Nanobody mutations against rat kininogen-1

The target is a kininogen-type cystatin domain of Rattus norvegicus kininogen-1: CNDESLFQAVDTALKKYNAGLKSGNQFVLYQVTEGTKKDGSKTFYSFKYQIKEGNCSVQSGFAWQDCDFKDAEEAATGECTATLEKRRNNKFSIATQICNITPGK

Starting nanobody (VHH), numbered sequentially: QVQLQESGGGLVQAGGSLRLSCAASGYSFSSYVMAWYRQAPGKEREFVAAIDSIGNTLYADSVKGRFTISRDNAKNTVYLQMNSLKPEDTAVYYCAAFRHEGGIKKRYWGQGTQVTVSS

Predicted structure:
């Protein structure tokens, strides 16, 4: 799925995840692995995405888009599942999000 | 689309200083993160420093306090001031420009400039 709205939903989800981190480095999008859209009276996007630890701290002022990946052997990795509701003006609200993080070496 | 050209490399004695420059062309320089990476023989390319579009900076632990990244958006140029150089800083230094758009990371590399630090 290459819907522009899907990537905006993924961006919203990852920004929310990173905003909840109290210390350490931000995570950066690696790959969206599954994505579906359900249209009805409301529009929902459900997706799975992979993240990897970036090279910028959560306190650096960098957005996740601006962080590079940390070295592969040292980088923590994550697998996330999320469902977001599409709101007006390409804004999204998060219905669910769960990320499972594997620490780096 | 983005073209990067490094300059300022060379041979320097340990404890000395060098200033690297990277001139950018072909796209809006001010919207990109600019970074320096380096690669020593037989090793993987490693991160050195980055500066975002509004001036926030980030450094690898191995260079903190010795290296300073800066940018001049009017000249489309990023700089790396390297002080207190050590033999282990010997590497080819690469300028990079990147940003993440639409789920795709777009990254551009320069050709590299050799820095050699002799003991």
């Amino acid at each position: 799925c290459n819907d522009e709205s899907l990537f905006q939903a993924v961006d919203t989800a990852l920004k929310k995840y990173n905003a909840g981190l109290k210390s350490g480095n931000q995570f950066v999008l690696y790959q969206v692995t599954e994505g579906t859209k359900k249209d009805g009276s409301k529009t929902f996007y459900s997706f799975k995405y992979q993240i990897k630890e970036g090279n910028c701290s959560v306190q650096s002022g960098f957005a996740w888009q601006d962080c590079d990946f940390k070295d592969a052997e040292e980088a923590a990795t994550g697998e996330c599942t999320a469902t977001l509701e599409k709101r007006r003006n390409n804004k999204f609200s998060i219905a669910t999000q769960i990320c499972n993080i594997t620490p780096g070496k | 689309q983005v073209q990067l050209q490094e300059s300022g490399g060379g041979l320097v004695q340990a404890g000395g200083s060098l200033r690297l420059s990277c001139a950018a062309s072909g796209y809006s320089f001010s919207s990109y993160v600019m970074a320096w990476y380096r690669q020593a023989p037989g090793k993987e390319r490693e991160f050195v420093a980055a500066i975002d579009s509004i001036g926030n900076t980030l450094y690898a632990d191995s260079v903190k306090g010795r290296f300073t990244i800066s940018r001049d958006n009017a000249k489309n140029t990023v700089y790396l001031q390297m002080n207190s150089l050590k033999p282990e800083d010997t590497a080819v230094y690469y300028c990079a420009a990147f940003r993440h758009e639409g789920g795709i990371k777009k990254r551009y590399w320069g050709q590299g400039t050799q820095v050699t630090v002799s003991s």

All structures and binding effects here are computed, not measured.

Step 1. The predicted outcome of G103->F is a large gain in binding. The starting design has no reliably modelled pose, whereas the new CDR3 phenylalanine settles against target L6, F7, V10, L29 and V32. Its ring probably anchors the loop on this hydrophobic patch, which glycine has no side chain to cover. The variant becomes the incumbent.

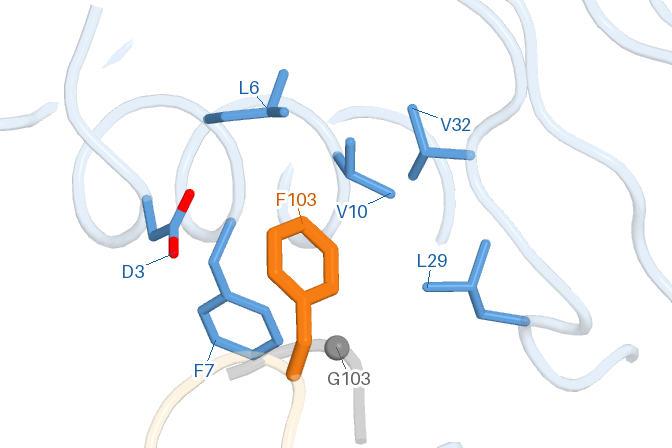
G103->F, with the old residue in gray, the new in orange, and target L6, F7, V10, L29 and V32 in blue. In every panel, a dashed line is a polar contact in that particular model; a bond that most other predictions lack is treated as absent in the text.

Step 2. The binder carrying F103->L is predicted to underperform the incumbent. Leucine keeps target F7 and V32 but gives up L6, V10 and L29, suggesting that the patch needs size as well as hydrophobicity. Binder E44 and D52 also come near like charges, target E73 and D66 respectively. F103 stays.

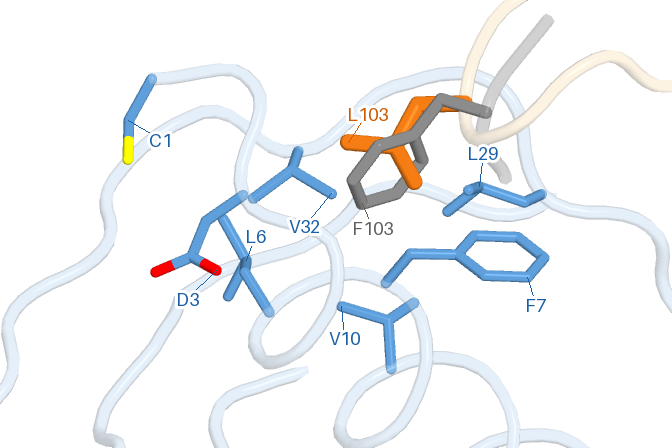
F103->L beside target L6, F7, V10, L29 and V32.

Step 3. What H100->W does, in the model, is leave binding about as it was. In CDR3, histidine touches and hydrogen-bonds to target Q65; tryptophan bonds to that residue's backbone and also reaches target F7, L29 and W64. Losses elsewhere may offset this, since binder N56 stops packing against target G61 and binder K105 loses its hydrogen bond to the Q65 backbone. The mutation is dropped.

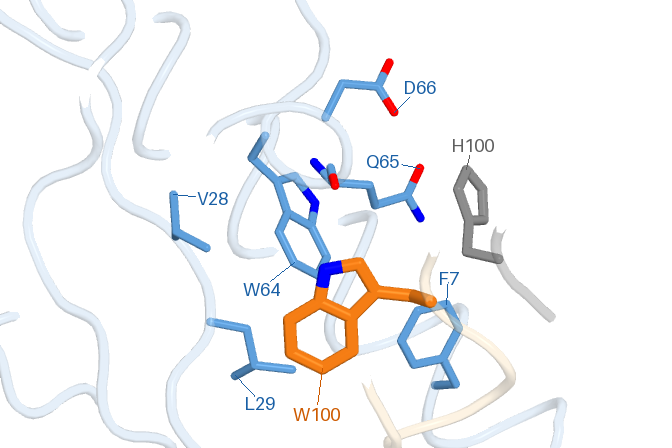
H100->W beside target F7, L29, W64 and Q65.

Step 4. The predicted affinity with K105->T trails that of the incumbent. The CDR3 lysine hydrogen-bonds to the backbone of target Q65, while threonine makes no lasting contact. That bond also disappears in step 3 with no net cost, so losing lysine's reach and positive charge near target D66 and D68 may matter more. K105 stays.

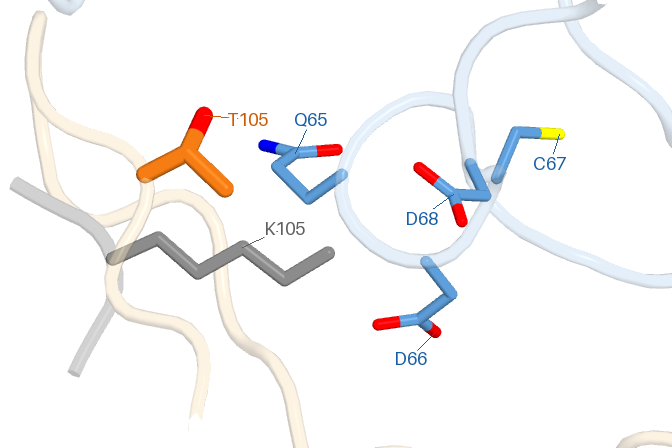
K105->T beside target Q65, D66, C67 and D68.

Step 5. If G102->L goes ahead, the variant is expected to match the incumbent as a binder. The CDR3 glycine only grazes target F7 and Q65, whereas leucine lies against D3, E4 and F7. Two of these are acidic and probably reward a nonpolar side chain little, and binder K105 again loses its hydrogen bond. G102 stays.

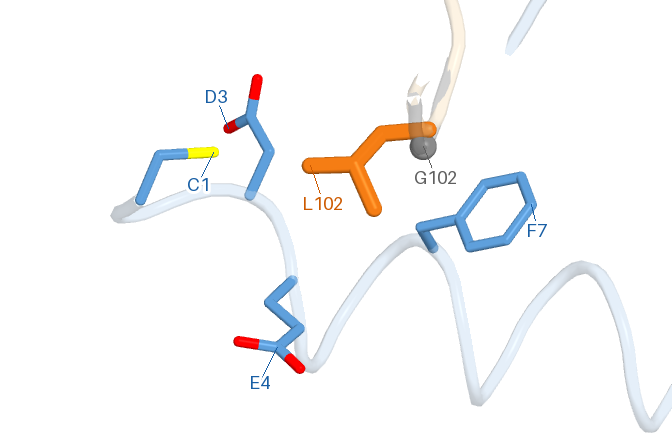
G102->L beside target D3, E4 and F7.

Step 6. Modelled binding by the D52->N variant surpasses that of the incumbent. This CDR2 residue keeps its contact with target F62 and now also touches and hydrogen-bonds to target D66. A neutral amide can donate a bond to a carboxylate that aspartate would repel, which likely explains the gain. Binder K105 loses its bond to the target backbone here too. N52 is carried forward.

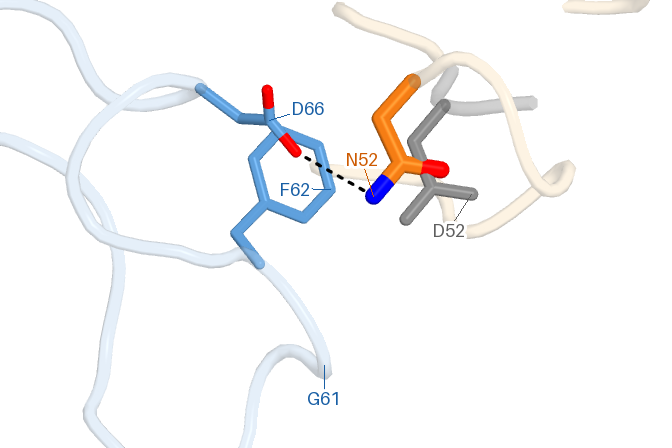
D52->N beside target G61, F62 and D66.

Step 7. The computed outcome of F98->L is a loss of binding. The CDR3 phenylalanine rests on target D66 and D68, while leucine finds no stable partner, and binder F103 loses target L29. In this background the smaller side chain seems unable to reach the surface. The incumbent stands.

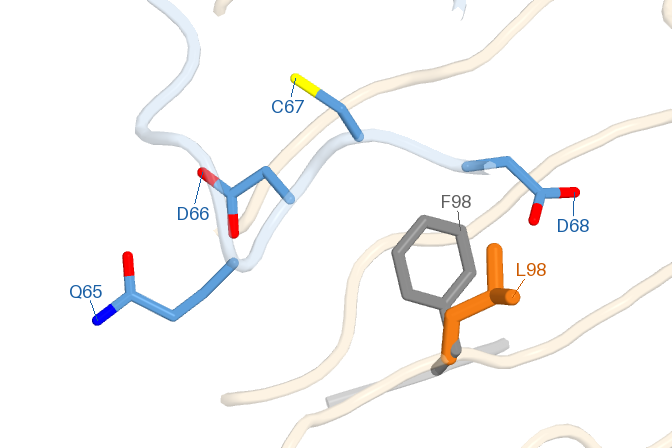
F98->L beside target Q65, D66, C67 and D68.

Step 8. The binder carrying N56->R roughly matches the incumbent in predicted binding. At this CDR2 position both residues hydrogen-bond to the backbone of target G61 and lie against G61 and F62, so arginine's extra length and charge appear to add little. N56 stays.

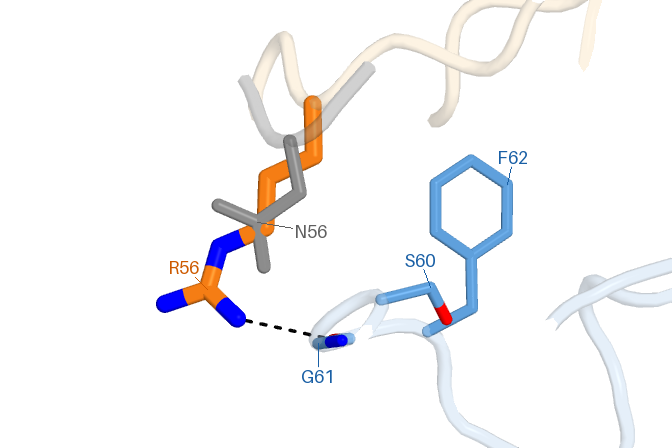
N56->R beside target S60, G61 and F62.

Step 9. What H100->N does is leave computed binding essentially unchanged. Asparagine meets target W64 and Q65 as histidine now does. Binder F98 picks up target C67, while CDR2 loses some of its hold on target G61 and F62; these shifts may cancel. The mutation is not kept.

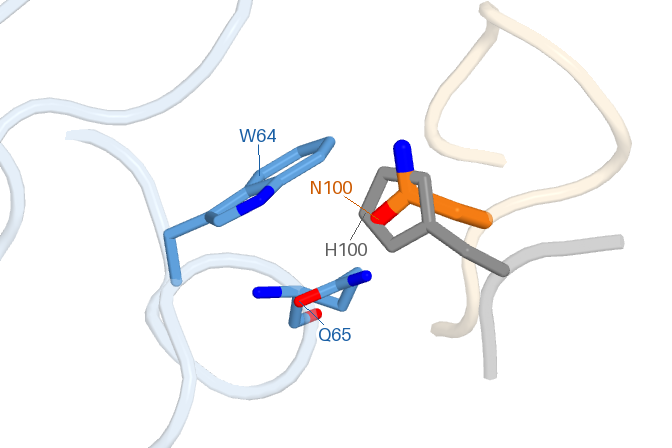
H100->N beside target W64 and Q65.

Step 10. The predicted affinity conferred by L58->I exceeds that of the incumbent. Both isomers, in CDR2, contact target N55, C56 and F62, and binder N52 gains a hydrogen bond to the backbone of target G61. Isoleucine branches closer to the main chain and may seat the loop better, though its own contacts do not explain the gain. I58 joins the incumbent.

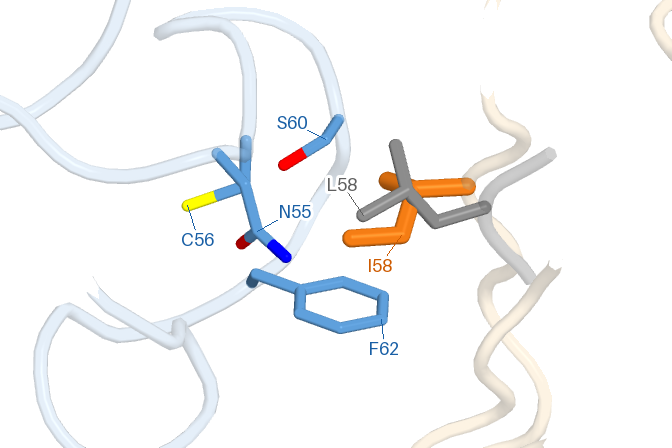
L58->I beside target N55, C56, S60 and F62.

Step 11. If K105->N goes ahead, the incumbent is expected to remain the better binder. Lysine by now forms a salt bridge with target D68, and asparagine holds no persistent contact. As with threonine, a short neutral side chain apparently cannot replace the long charged one. K105 stays.

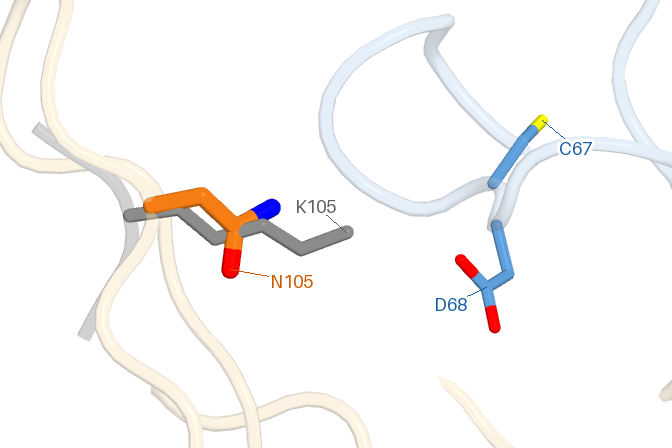
K105->N beside target C67 and D68.

Step 12. Predicted binding by the G102->F variant resembles that of the incumbent. Glycine just brushes target F7, while phenylalanine leans on both E4 and F7. Together with the leucine result, this suggests that hydrophobic bulk here is tolerated but earns little. G102 stays.

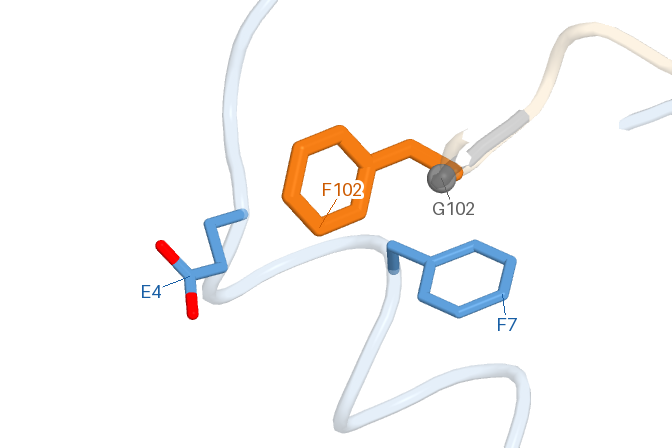
G102->F beside target E4 and F7.

Step 13. The modelled outcome of H100->Q is a slight gain in binding. Glutamine keeps histidine's contacts with target W64 and Q65. Binder K105 trades its salt bridge for a hydrogen bond to the Q65 backbone, and binder F98 gains target C67. In CDR2, A50 loses target F62 and N52 loses its bond to target G61. These mixed changes offer no clear cause. Q100 is carried forward.

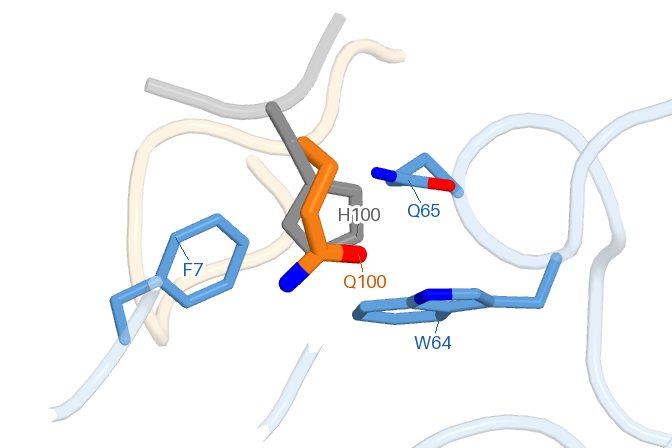
H100->Q beside target F7, W64 and Q65.

Step 14. The binder now carrying F98->L is predicted to outperform the incumbent. Phenylalanine sits against target D66 and C67; leucine contacts D68 instead, and binder A50 regains target F62. The background differs from step 7 by L58->I + H100->Q, which may position leucine to reach the target, though neither mutation can be credited alone. L98 is kept.

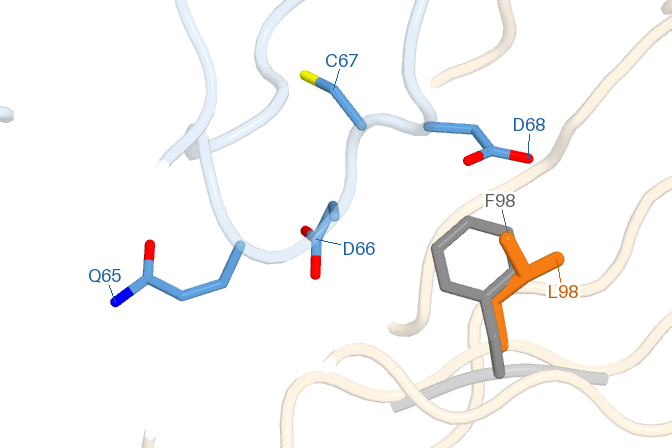
F98->L beside target Q65, D66, C67 and D68.

The best design overall carries D52->N + L58->I + F98->L + H100->Q + G103->F. It has a confidently modelled interface and is predicted to bind far better than the start.

Final sequence: QVQLQESGGGLVQAGGSLRLSCAASGYSFSSYVMAWYRQAPGKEREFVAAINSIGNTIYADSVKGRFTISRDNAKNTVYLQMNSLKPEDTAVYYCAALRQEGFIKKRYWGQGTQVTVSS

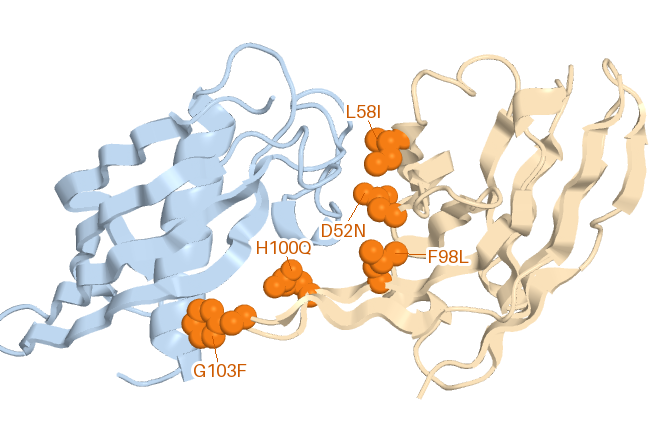
The final complex, with the target in pale blue, the binder in pale orange and side chains that differ from the start as orange spheres.

Against this target, the predictions favor a large aromatic residue at binder position 103, where phenylalanine covers target L6, F7, L29 and V32. In CDR2 they favor a neutral hydrogen-bond donor at 52, facing target D66, and isoleucine at 58. These two join binder A50 and N56 around target F62.

Target D68 is another focus, taking a hydrogen bond from binder Y37 and a salt bridge from binder R107, neither tested by mutation. Beside it, the predictions favor the long, positive lysine at binder position 105, and leucine at 98 only in the background containing I58 and Q100. Glutamine has a slight edge at 100, against target W64 and Q65.

The changes to avoid are shrinking 103 to leucine, placing aspartate at 52 and putting a short neutral residue at 105. Extra bulk at 56, 100 or 102 brings no predicted benefit, even where it adds contacts.